# Antibody substitutions against a plant LYR domain protein

The site on this Complex 1 LYR protein domain-containing protein, from Mesangiospermae, posed a problem of mixed chemistry. Its largely helical surface set aromatic rings among charged and amide side chains, so an antibody Fv had to cover nonpolar faces while satisfying nearby polar groups. All structures and binding effects were computed, and none was measured.

Target: MQKALGVYGQVLRLVRRLPKDSRPYYAKYARENFVNYRDVEANDTQFLDELFLRAYNHSLWVLNKYSVDESAATKLKEICCG

Starting Fv: VH: QVQLQESGPGLVKPSETLSLTCTVSGFQVLAYGAHWVRQAPGKGLEWLGVINNYRSPTYNTPFTSRLTISVDTSKNQFSLKLSSVTAADTAVYYCARSDYRIIDHWGQGTLVTVSS VL: EIVLTQSPDFQSVTPKEKVTITCRASQSVLDGLHWYQQKPDQSPKLLIKHADTLQSGIPSRFSGSGSGTDFTLTINSLEAEDAATYYCQQDINYPWTFGQGTKLEIK

Folding the sequences together gives this model.
Amino acid sequence: MQKALGVYGQVLRLVRRLPKDSRPYYAKYARENFVNYRDVEANDTQFLDELFLRAYNHSLWVLNKYSVDESAATKLKEICCG
Amino acid sequence: QVQLQESGPGLVKPSETLSLTCTVSGFQVLAYGAHWVRQAPGKGLEWLGVINNYRSPTYNTPFTSRLTISVDTSKNQFSLKLSSVTAADTAVYYCARSDYRIIDHWGQGTLVTVSS
Amino acid sequence: EIVLTQSPDFQSVTPKEKVTITCRASQSVLDGLHWYQQKPDQSPKLLIKHADTLQSGIPSRFSGSGSGTDFTLTINSLEAEDAATYYCQQDINYPWTFGQGTKLEIK
């Protein structure tokens, strides 16, 4: 639960770096991802680590799509992959 | 190696319950969205509903009283039951998975005919 | 419910020509618009996600554009294997909905 909250918070921080018109969609995307993490935490930490890695990789893809420097995701990388 | 495969009877009598199972491999059903989509012969795609992990399913509005989507995690399967079928329910039924909101893999589909 | 209206419903096209298919949403779907290809007697296949991002393994002759309510799928230099029905789909609100489809035939 705590790690999932950290991931969600960092993804929302990155959403604020996106163009204004794209932010609502990716915020909704992030919220749904958080709900899925919450449901998995009770069952298997291995699945949860895989989900966090997918969240990080997706975030990198979105940042690249909108030409946002990958350095914005340093804290997210530490939480998801560190 | 992500795969989804529908199974179940191809013929169902009117008023009875249509029951299908989707068996998945290459991923854990709990980690993804599990969808059912159908296509009447010669028609377009119709989204029926989704189940995510252990949450209550979300159904397309016309089906809320007749449709049940469920998961069996021990078998890595999810299922569809559609009660009180009529000829209008004749269609190819697809199971599909979503990675969050993106349907990225589909089963091959199974034709279900509702006929006396 | 969000209605997706595709145009045209049907098009017969000569190989190597450029094809443009449109999808108009009844309300904004932001970037949550995806394109699928369905060849005869096959299941749908994801072509383009998030309006403009090509799915892995899809030929570069396919491209997508648009945001909000107006979206376009473009096929450059059409090939015979591209004969199929194309669907747009939105993921912003439940129920998820598909366009009615655009059938392409190759002359």
């Amino acid at each position: 639960m705590q790690k999932a909250l950290g991931v969600y918070g960092q993804v929302l921080r990155l959403v604020r770096r996106l163009p204004k018109d794209s932010r609502p969609y990716y915020a909704k995307y992030a919220r749904e991802n958080f709900v899925n993490y919450r449901d998995v935490e009770a069952n298997d930490t291995q699945f949860l680590d895989e989900l966090f890695l997918r969240a990080y990789n997706h975030s990198l893809w979105v940042l690249n799509k909108y030409s946002v420097d990958e350095s914005a995701a340093t804290k997210l990388k530490e939480i998801c992959c560190g | 190696q992500v795969q989804l495969q529908e199974s179940g009877p191809g013929l169902v009598k009117p008023s009875e319950t249509l029951s299908l199972t989707c068996t998945v491999s290459g991923f854990q059903v709990l980690a993804y969205g599990a969808h059912w989509v159908r296509q009447a012969p010669g028609k377009g795609l119709e989204w029926l509903g989704v189940i995510n992990n252990y949450r209550s399913p979300t159904y397309n509005t016309p089906f809320t009283s007749r449709l049940t989507i469920s998961v069996d995690t021990s078998k890595n399967q999810f299922s569809l039951k559609l009660s009180s079928v009529t000829a209008a329910d004749t269609a190819v039924y697809y199971c599909a998975r979503s990675d969050y909101r993106i349907i990225d893999h589909w089963g091959q589909g199974t034709l279900v005919t509702v006929s006396s | 419910e969000i209605v997706l209206t595709q145009s045209p419903d049907f098009q017969s096209v000569t190989p190597k020509e450029k094809v443009t298919i449109t999808c108009r949403a009844s309300q904004s779907v932001l970037d949550g618009l995806h394109w699928y290809q369905q060849k005869p007697d096959q299941s749908p296949k994801l072509l383009i996600k998030h309006a403009d991002t090509l799915q892995s393994g899809i030929p570069s002759r396919f491209s997508g554009s648009g945001s909000g309510t107006d979206f376009t799928l473009t096929i450059n230099s059409l090939e015979a294997e591209d004969a199929a029905t194309y669907y747009c789909q939105q993921d912003i609100n439940y129920p998820w909905t598909f366009g009615q489809g655009t059938k392409l035939e190759i002359k």

Binder residues carry HC (heavy chain) or LC (light chain), and unprefixed residues belong to the target. Numbering is sequential along each chain. Each mutant was made from and compared with the template, the best design so far.

1. HC N53H replaced an asparagine that grazed Asn36 and Val40, and LC H34D a histidine without a steady contact. Predicted affinity fell. No reliable pose emerged to explain why.

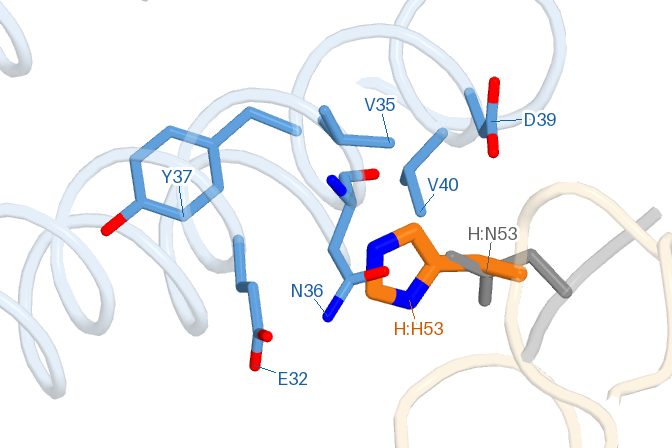
HC N53H overlaid on the template pose near Asn36 and Val40, with the old side chain gray, the new one orange and target residues blue. These views use one predicted model apiece and draw its polar contacts as dashes; only those that persist from model to model count as bonds in the text.

2. LC H50M and LC T53M changed two neighbors of Trp61, the histidine also touching Tyr25 and Lys65. The pair was predicted to be neutral and was not kept. LC Met50 traded Trp61 for Tyr26 while LC Met53 stayed on Trp61, apparently an even exchange.

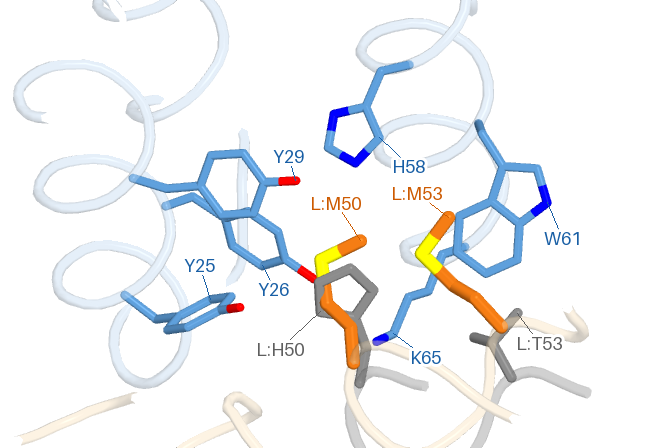
LC H50M and LC T53M with Tyr25, Tyr26 and Trp61.

3. HC N53R, beside Asn36 and Val40, accompanied HC Y100F, which removed the hydroxyl from a ring lying against Tyr29. The mutant ranked lower. Its pose was too uncertain to implicate either substitution.

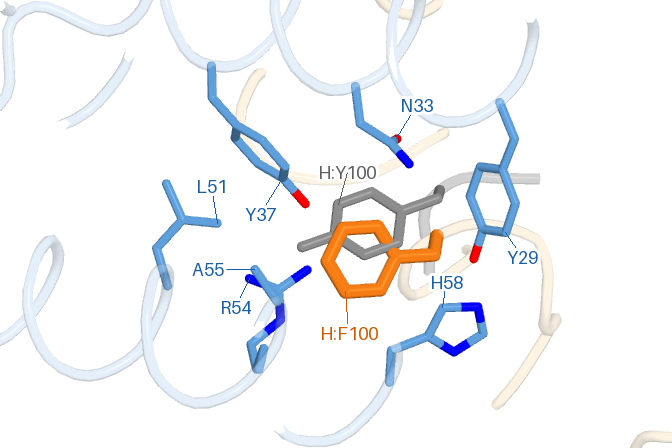
HC Y100F with Tyr29, Ala55 and His58.

4. HC Q28L altered a contact with Phe47, and LC D31E lengthened a hydrogen-bond partner of Tyr66. Predicted affinity was essentially unchanged, so the template stayed. HC Leu28 still met Phe47, while LC Glu31 added hydrogen bonds to Ser22 and Tyr26 and a salt bridge to Lys65. The cost of desolvating the carboxylate may have offset these gains.

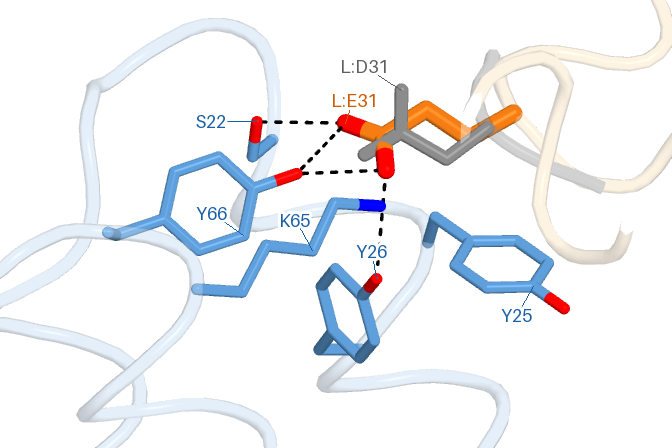
LC D31E with Ser22, Tyr26, Lys65 and Tyr66.

5. HC N53T and HC Y54F changed residues skimming Asn36, Asp39 and Val40, while LC D52E extended the salt-bridge partner of Lys65. This combination scored below the template, with no dependable pose to interpret.

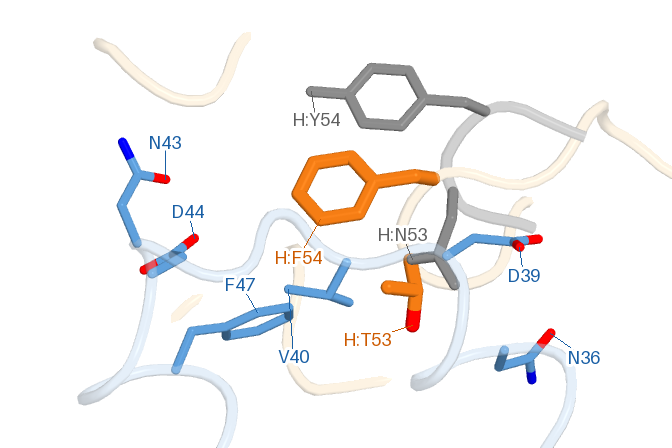
HC N53T and HC Y54F with Asn36, Asp39 and Val40.

6. HC N53G removed the side chain near Asn36 and Val40, and LC I92L reshaped a residue touching Tyr25 and Lys28. Predicted affinity rose, and both entered the template. LC Leu92 left Tyr25 but kept its backbone hydrogen bond to Lys28. The backbones of HC Leu30, HC Ala31 and HC Tyr32 gained hydrogen bonds to Tyr37, suggesting that glycine made room for that ring to settle against the neighboring loop.

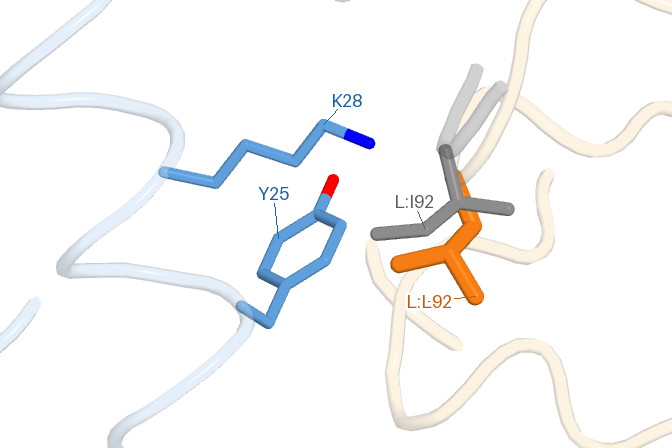
LC I92L with Tyr25 and Lys28.

7. HC Y32L, LC L30R and LC D91R replaced, respectively, a ring against Arg54, a leucine against Pro24 and Tyr25, and a hydrogen-bond partner of Tyr25. They were predicted to weaken binding greatly. No trustworthy pose was obtained, though two bulky cations may have suited the Tyr25 patch poorly.

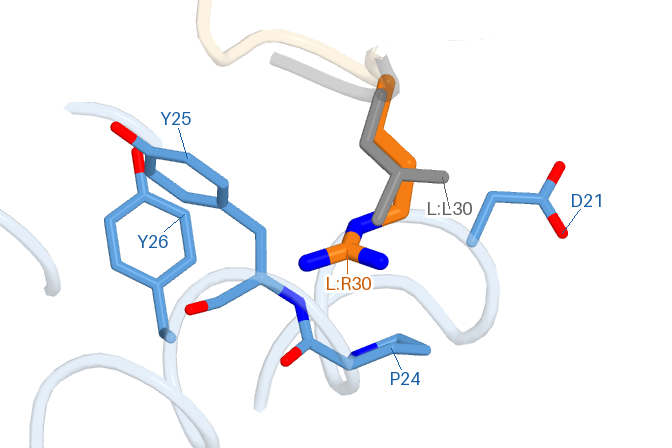
LC L30R overlaid on the template pose near Pro24 and Tyr25.

8. HC Q28N shortened a Phe47 contact, HC I102V trimmed a marginal neighbor of Tyr29, and LC D31I replaced an aspartate bonded to Ser22 and Tyr66. The mutant ranked higher and became the template. Both new HC residues made only glancing contacts, whereas LC Ile31 lay against Tyr25 and Tyr26. Covering those rings may have outweighed the hydrogen bonds lost here and elsewhere.

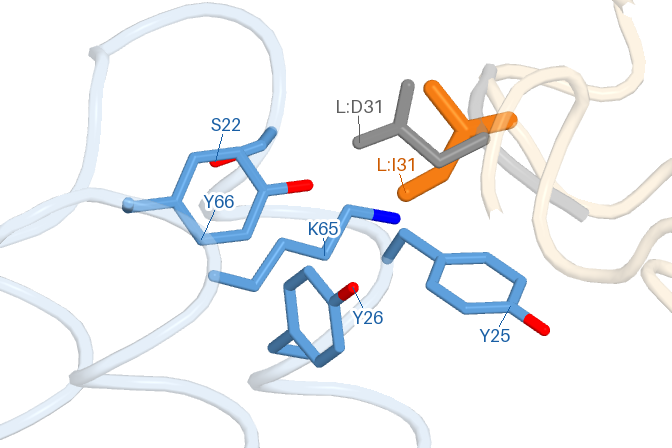
LC D31I with Ser22, Tyr25, Tyr26 and Tyr66.

9. HC N52Y enlarged a residue touching Asn36, and HC R101V replaced an arginine that met Tyr29 and paired with Glu32. Predicted affinity fell sharply. HC Tyr52 reached Tyr37, which lost its bond to the HC Leu30 backbone, and HC Val101 retained only Tyr29. Crowding at Tyr37 and leaving Glu32 without a polar partner were both plausible causes.

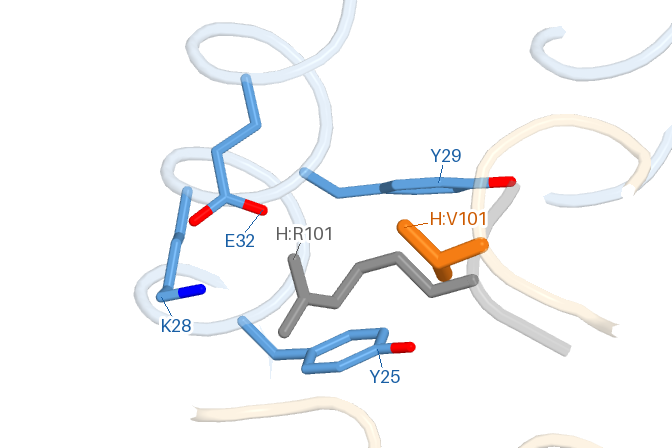
HC R101V with Tyr29 and Glu32.

10. HC Y100I removed a ring that contacted Tyr29, Asn33 and His58 and hydrogen-bonded to the Ala55 backbone, while LC I31L altered the contact with Tyr25 and Tyr26. The pair was predicted to be deleterious. HC Ile100 reached only Tyr29, and LC Leu31 exchanged Tyr26 for Ser22, so both probably fitted less fully.

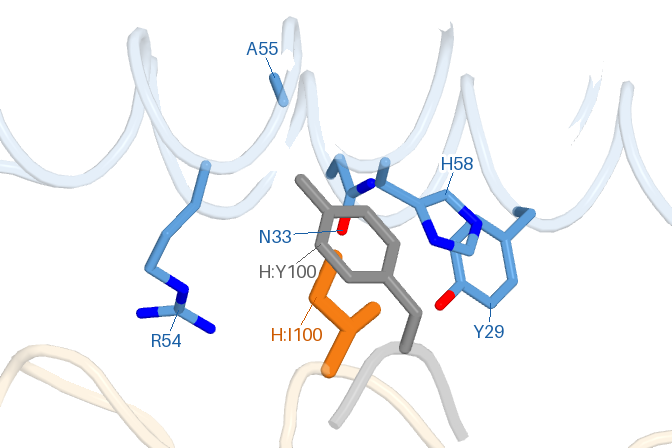
HC Y100I with Tyr29, Asn33, Ala55 and His58.

11. HC N52Q lengthened the Asn36 contact, HC R101N replaced the partner of Tyr29 and Glu32, and LC N93E changed a residue brushing Lys28. The mutant scored above the template and replaced it. HC Gln52 added a hydrogen bond to Tyr37, HC Asn101 formed one with Glu32, and LC Glu93 had no persistent contact. A neutral donor apparently sufficed for Glu32.

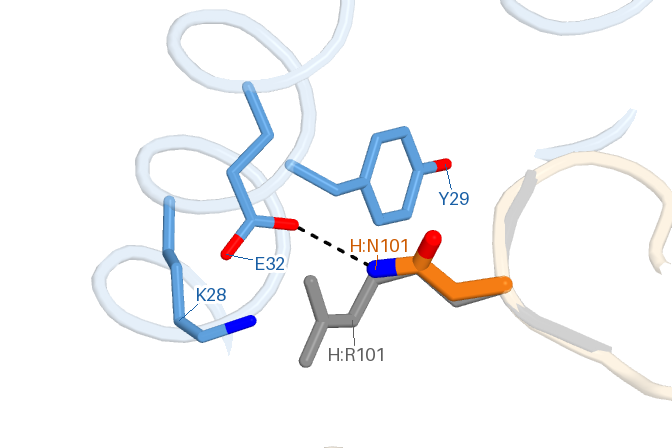
HC R101N with Lys28, Tyr29 and Glu32.

12. HC Y32D replaced the ring against Arg54, LC I31M the branched contact with Tyr25 and Tyr26, and LC G32L a glycine close to Tyr25. Together they were predicted to weaken binding. HC Asp32 formed a salt bridge with Arg54 and LC Leu32 met Tyr25, but LC Met31 moved to Lys65 and HC Gln52 lost its Tyr37 bond. The new ion pair perhaps could not repay those losses.

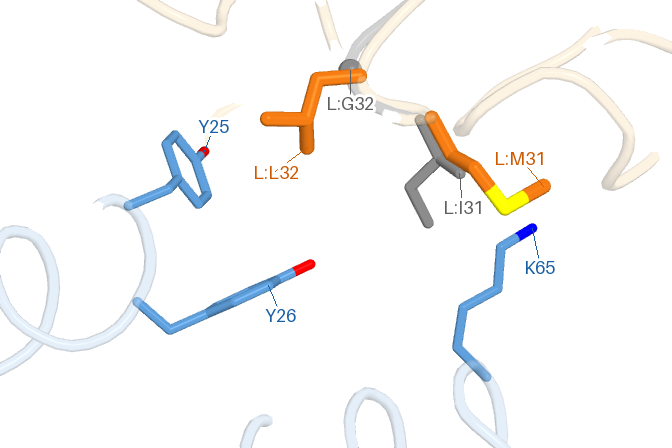
LC I31M and LC G32L near Tyr25, Tyr26 and Lys65, with the template overlaid on the mutant pose.

13. HC L30I changed a contact with Tyr37 and Phe47, HC Y32F one with Arg54, and LC D52Y the salt bridge to Lys65. Predicted affinity dropped. Both HC residues kept their partners, and LC Tyr52 touched Lys65 and bonded to Tyr66. Losing the salt bridge, or the bond from HC Tyr100 to Ala55, may have been responsible.

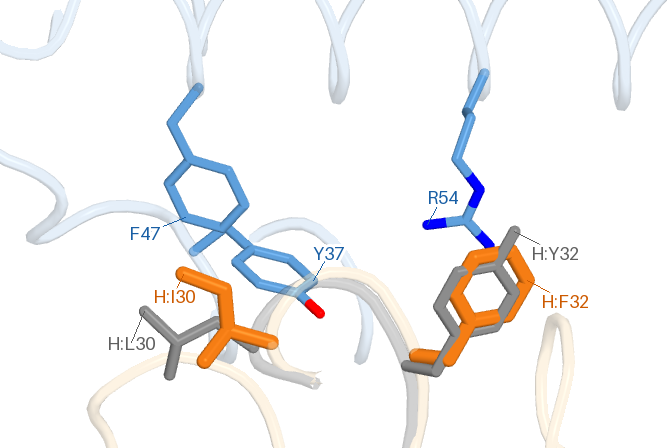
HC L30I and HC Y32F with Tyr37, Phe47 and Arg54.

14. HC R55L replaced an arginine along Val35 and Asn36, and HC Y100S the ring spanning Tyr29, Asn33, Ala55 and His58. This mutant ranked lower. HC Ser100 hydrogen-bonded to Tyr29 and His58 but missed Asn33 and Ala55. HC Leu55 shifted toward Tyr37, which lost its bonds to the binder backbone. Either disruption could have contributed.

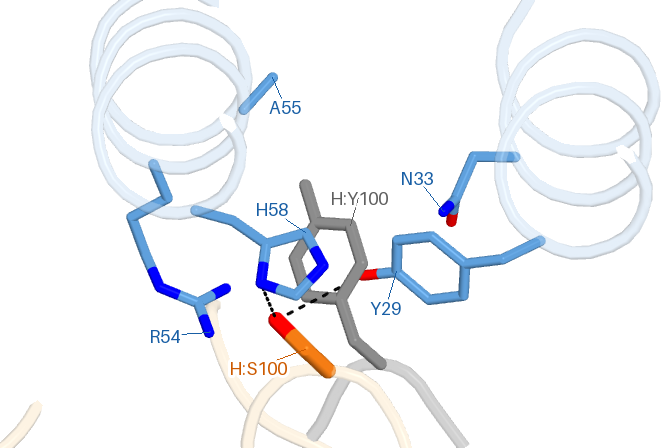
HC Y100S with Tyr29, Asn33, Ala55 and His58.

15. HC G53I added bulk beside Asn36 and Tyr37, and LC H50F replaced a histidine that bonded to Tyr25 and touched Trp61. The result scored below the template. LC Phe50 gained Tyr29 but gave up the hydrogen bond. HC Ile53 only grazed Asn36, and HC Leu30 and HC Ala31 lost their Tyr37 bonds, consistent with crowding.

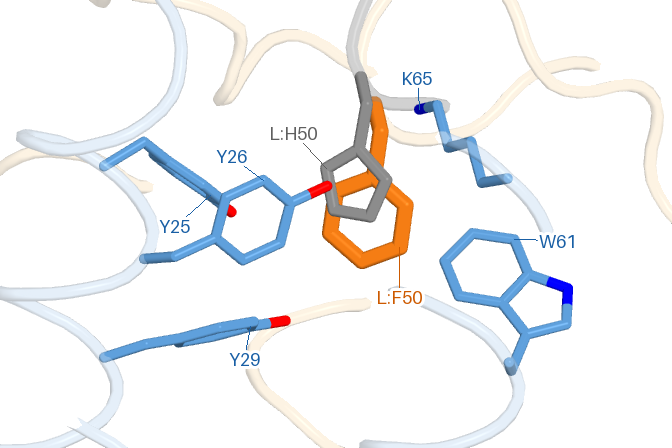
LC H50F with Tyr25, Tyr29 and Trp61.

16. HC G53I, again beside Asn36 and Tyr37, came with LC D91L, which replaced a carboxylate bonded to Tyr25. The substitutions were predicted to be deleterious. HC Ile53 reached Val40, LC Leu91 had no stable partner, and the same Tyr37 bonds disappeared. That recurrence suggested interference from the isoleucine, although losing a Tyr25 partner may also have mattered.

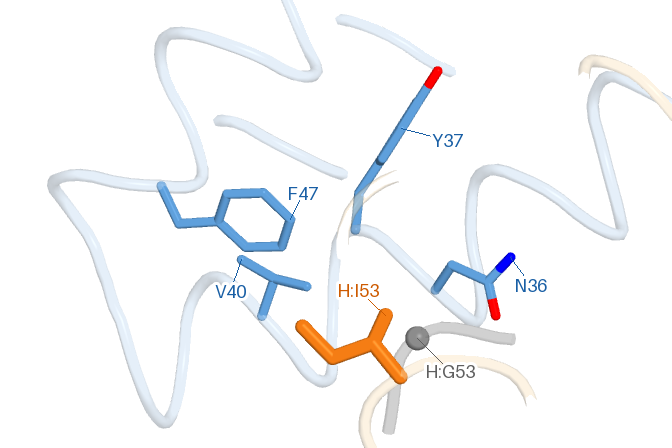
HC G53I with Asn36, Tyr37 and Val40.

17. HC G53N restored asparagine near Asn36 and Tyr37, LC I31E put a charge at the contact with Tyr25 and Tyr26, and LC L92I reverted a partner of Lys28. Predicted affinity fell steeply. LC Glu31 formed the polar network seen in mutant 4 and LC Ile92 regained Tyr25, but Tyr37 lost its bonds to HC Leu30, HC Ala31 and HC Gln52. The added contacts apparently could not compensate.

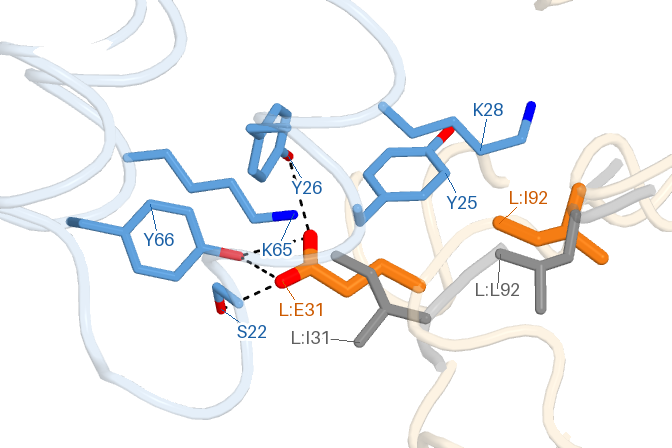
LC I31E and LC L92I with Tyr25, Tyr26, Lys28 and Lys65.

Mutant 11 was the best design and ranked far above the starting Fv, with a confidently predicted interface. It carried HC Q28N, N52Q, N53G, R101N and I102V, together with LC D31I, I92L and N93E.

Final Fv: VH: QVQLQESGPGLVKPSETLSLTCTVSGFNVLAYGAHWVRQAPGKGLEWLGVIQGYRSPTYNTPFTSRLTISVDTSKNQFSLKLSSVTAADTAVYYCARSDYNVIDHWGQGTLVTVSS VL: EIVLTQSPDFQSVTPKEKVTITCRASQSVLIGLHWYQQKPDQSPKLLIKHADTLQSGIPSRFSGSGSGTDFTLTINSLEAEDAATYYCQQDLEYPWTFGQGTKLEIK

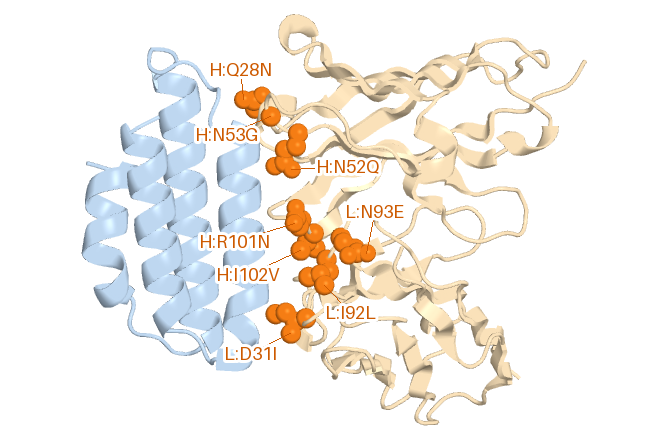
The final complex, with the target pale blue, the binder pale orange and side chains differing from the start as orange spheres.

Because no substitution was tested alone, the preferences at each position remained inferences. On the heavy chain, the predictions favored holding Tyr37 with HC Gln52 and the backbones of HC Leu30 and HC Ala31, with HC Gly53 leaving room. They also favored a tyrosine at HC 100 reaching from Tyr29 to Ala55, a hydrogen-bond donor at HC 101 for Glu32, and HC Tyr32 alongside the unvaried HC Asp99 at Arg54.

On the light chain, they favored surrounding Tyr25 with nonpolar LC Leu30 and LC Ile31 and hydrogen-bonding LC His50 and LC Asp91, while LC Asp52 paired with Lys65. They disfavored combinations that put a side chain at HC 53, removed HC Tyr100, left Glu32 unpartnered or brought arginines to Tyr25. Extra salt bridges did not reliably raise predicted affinity.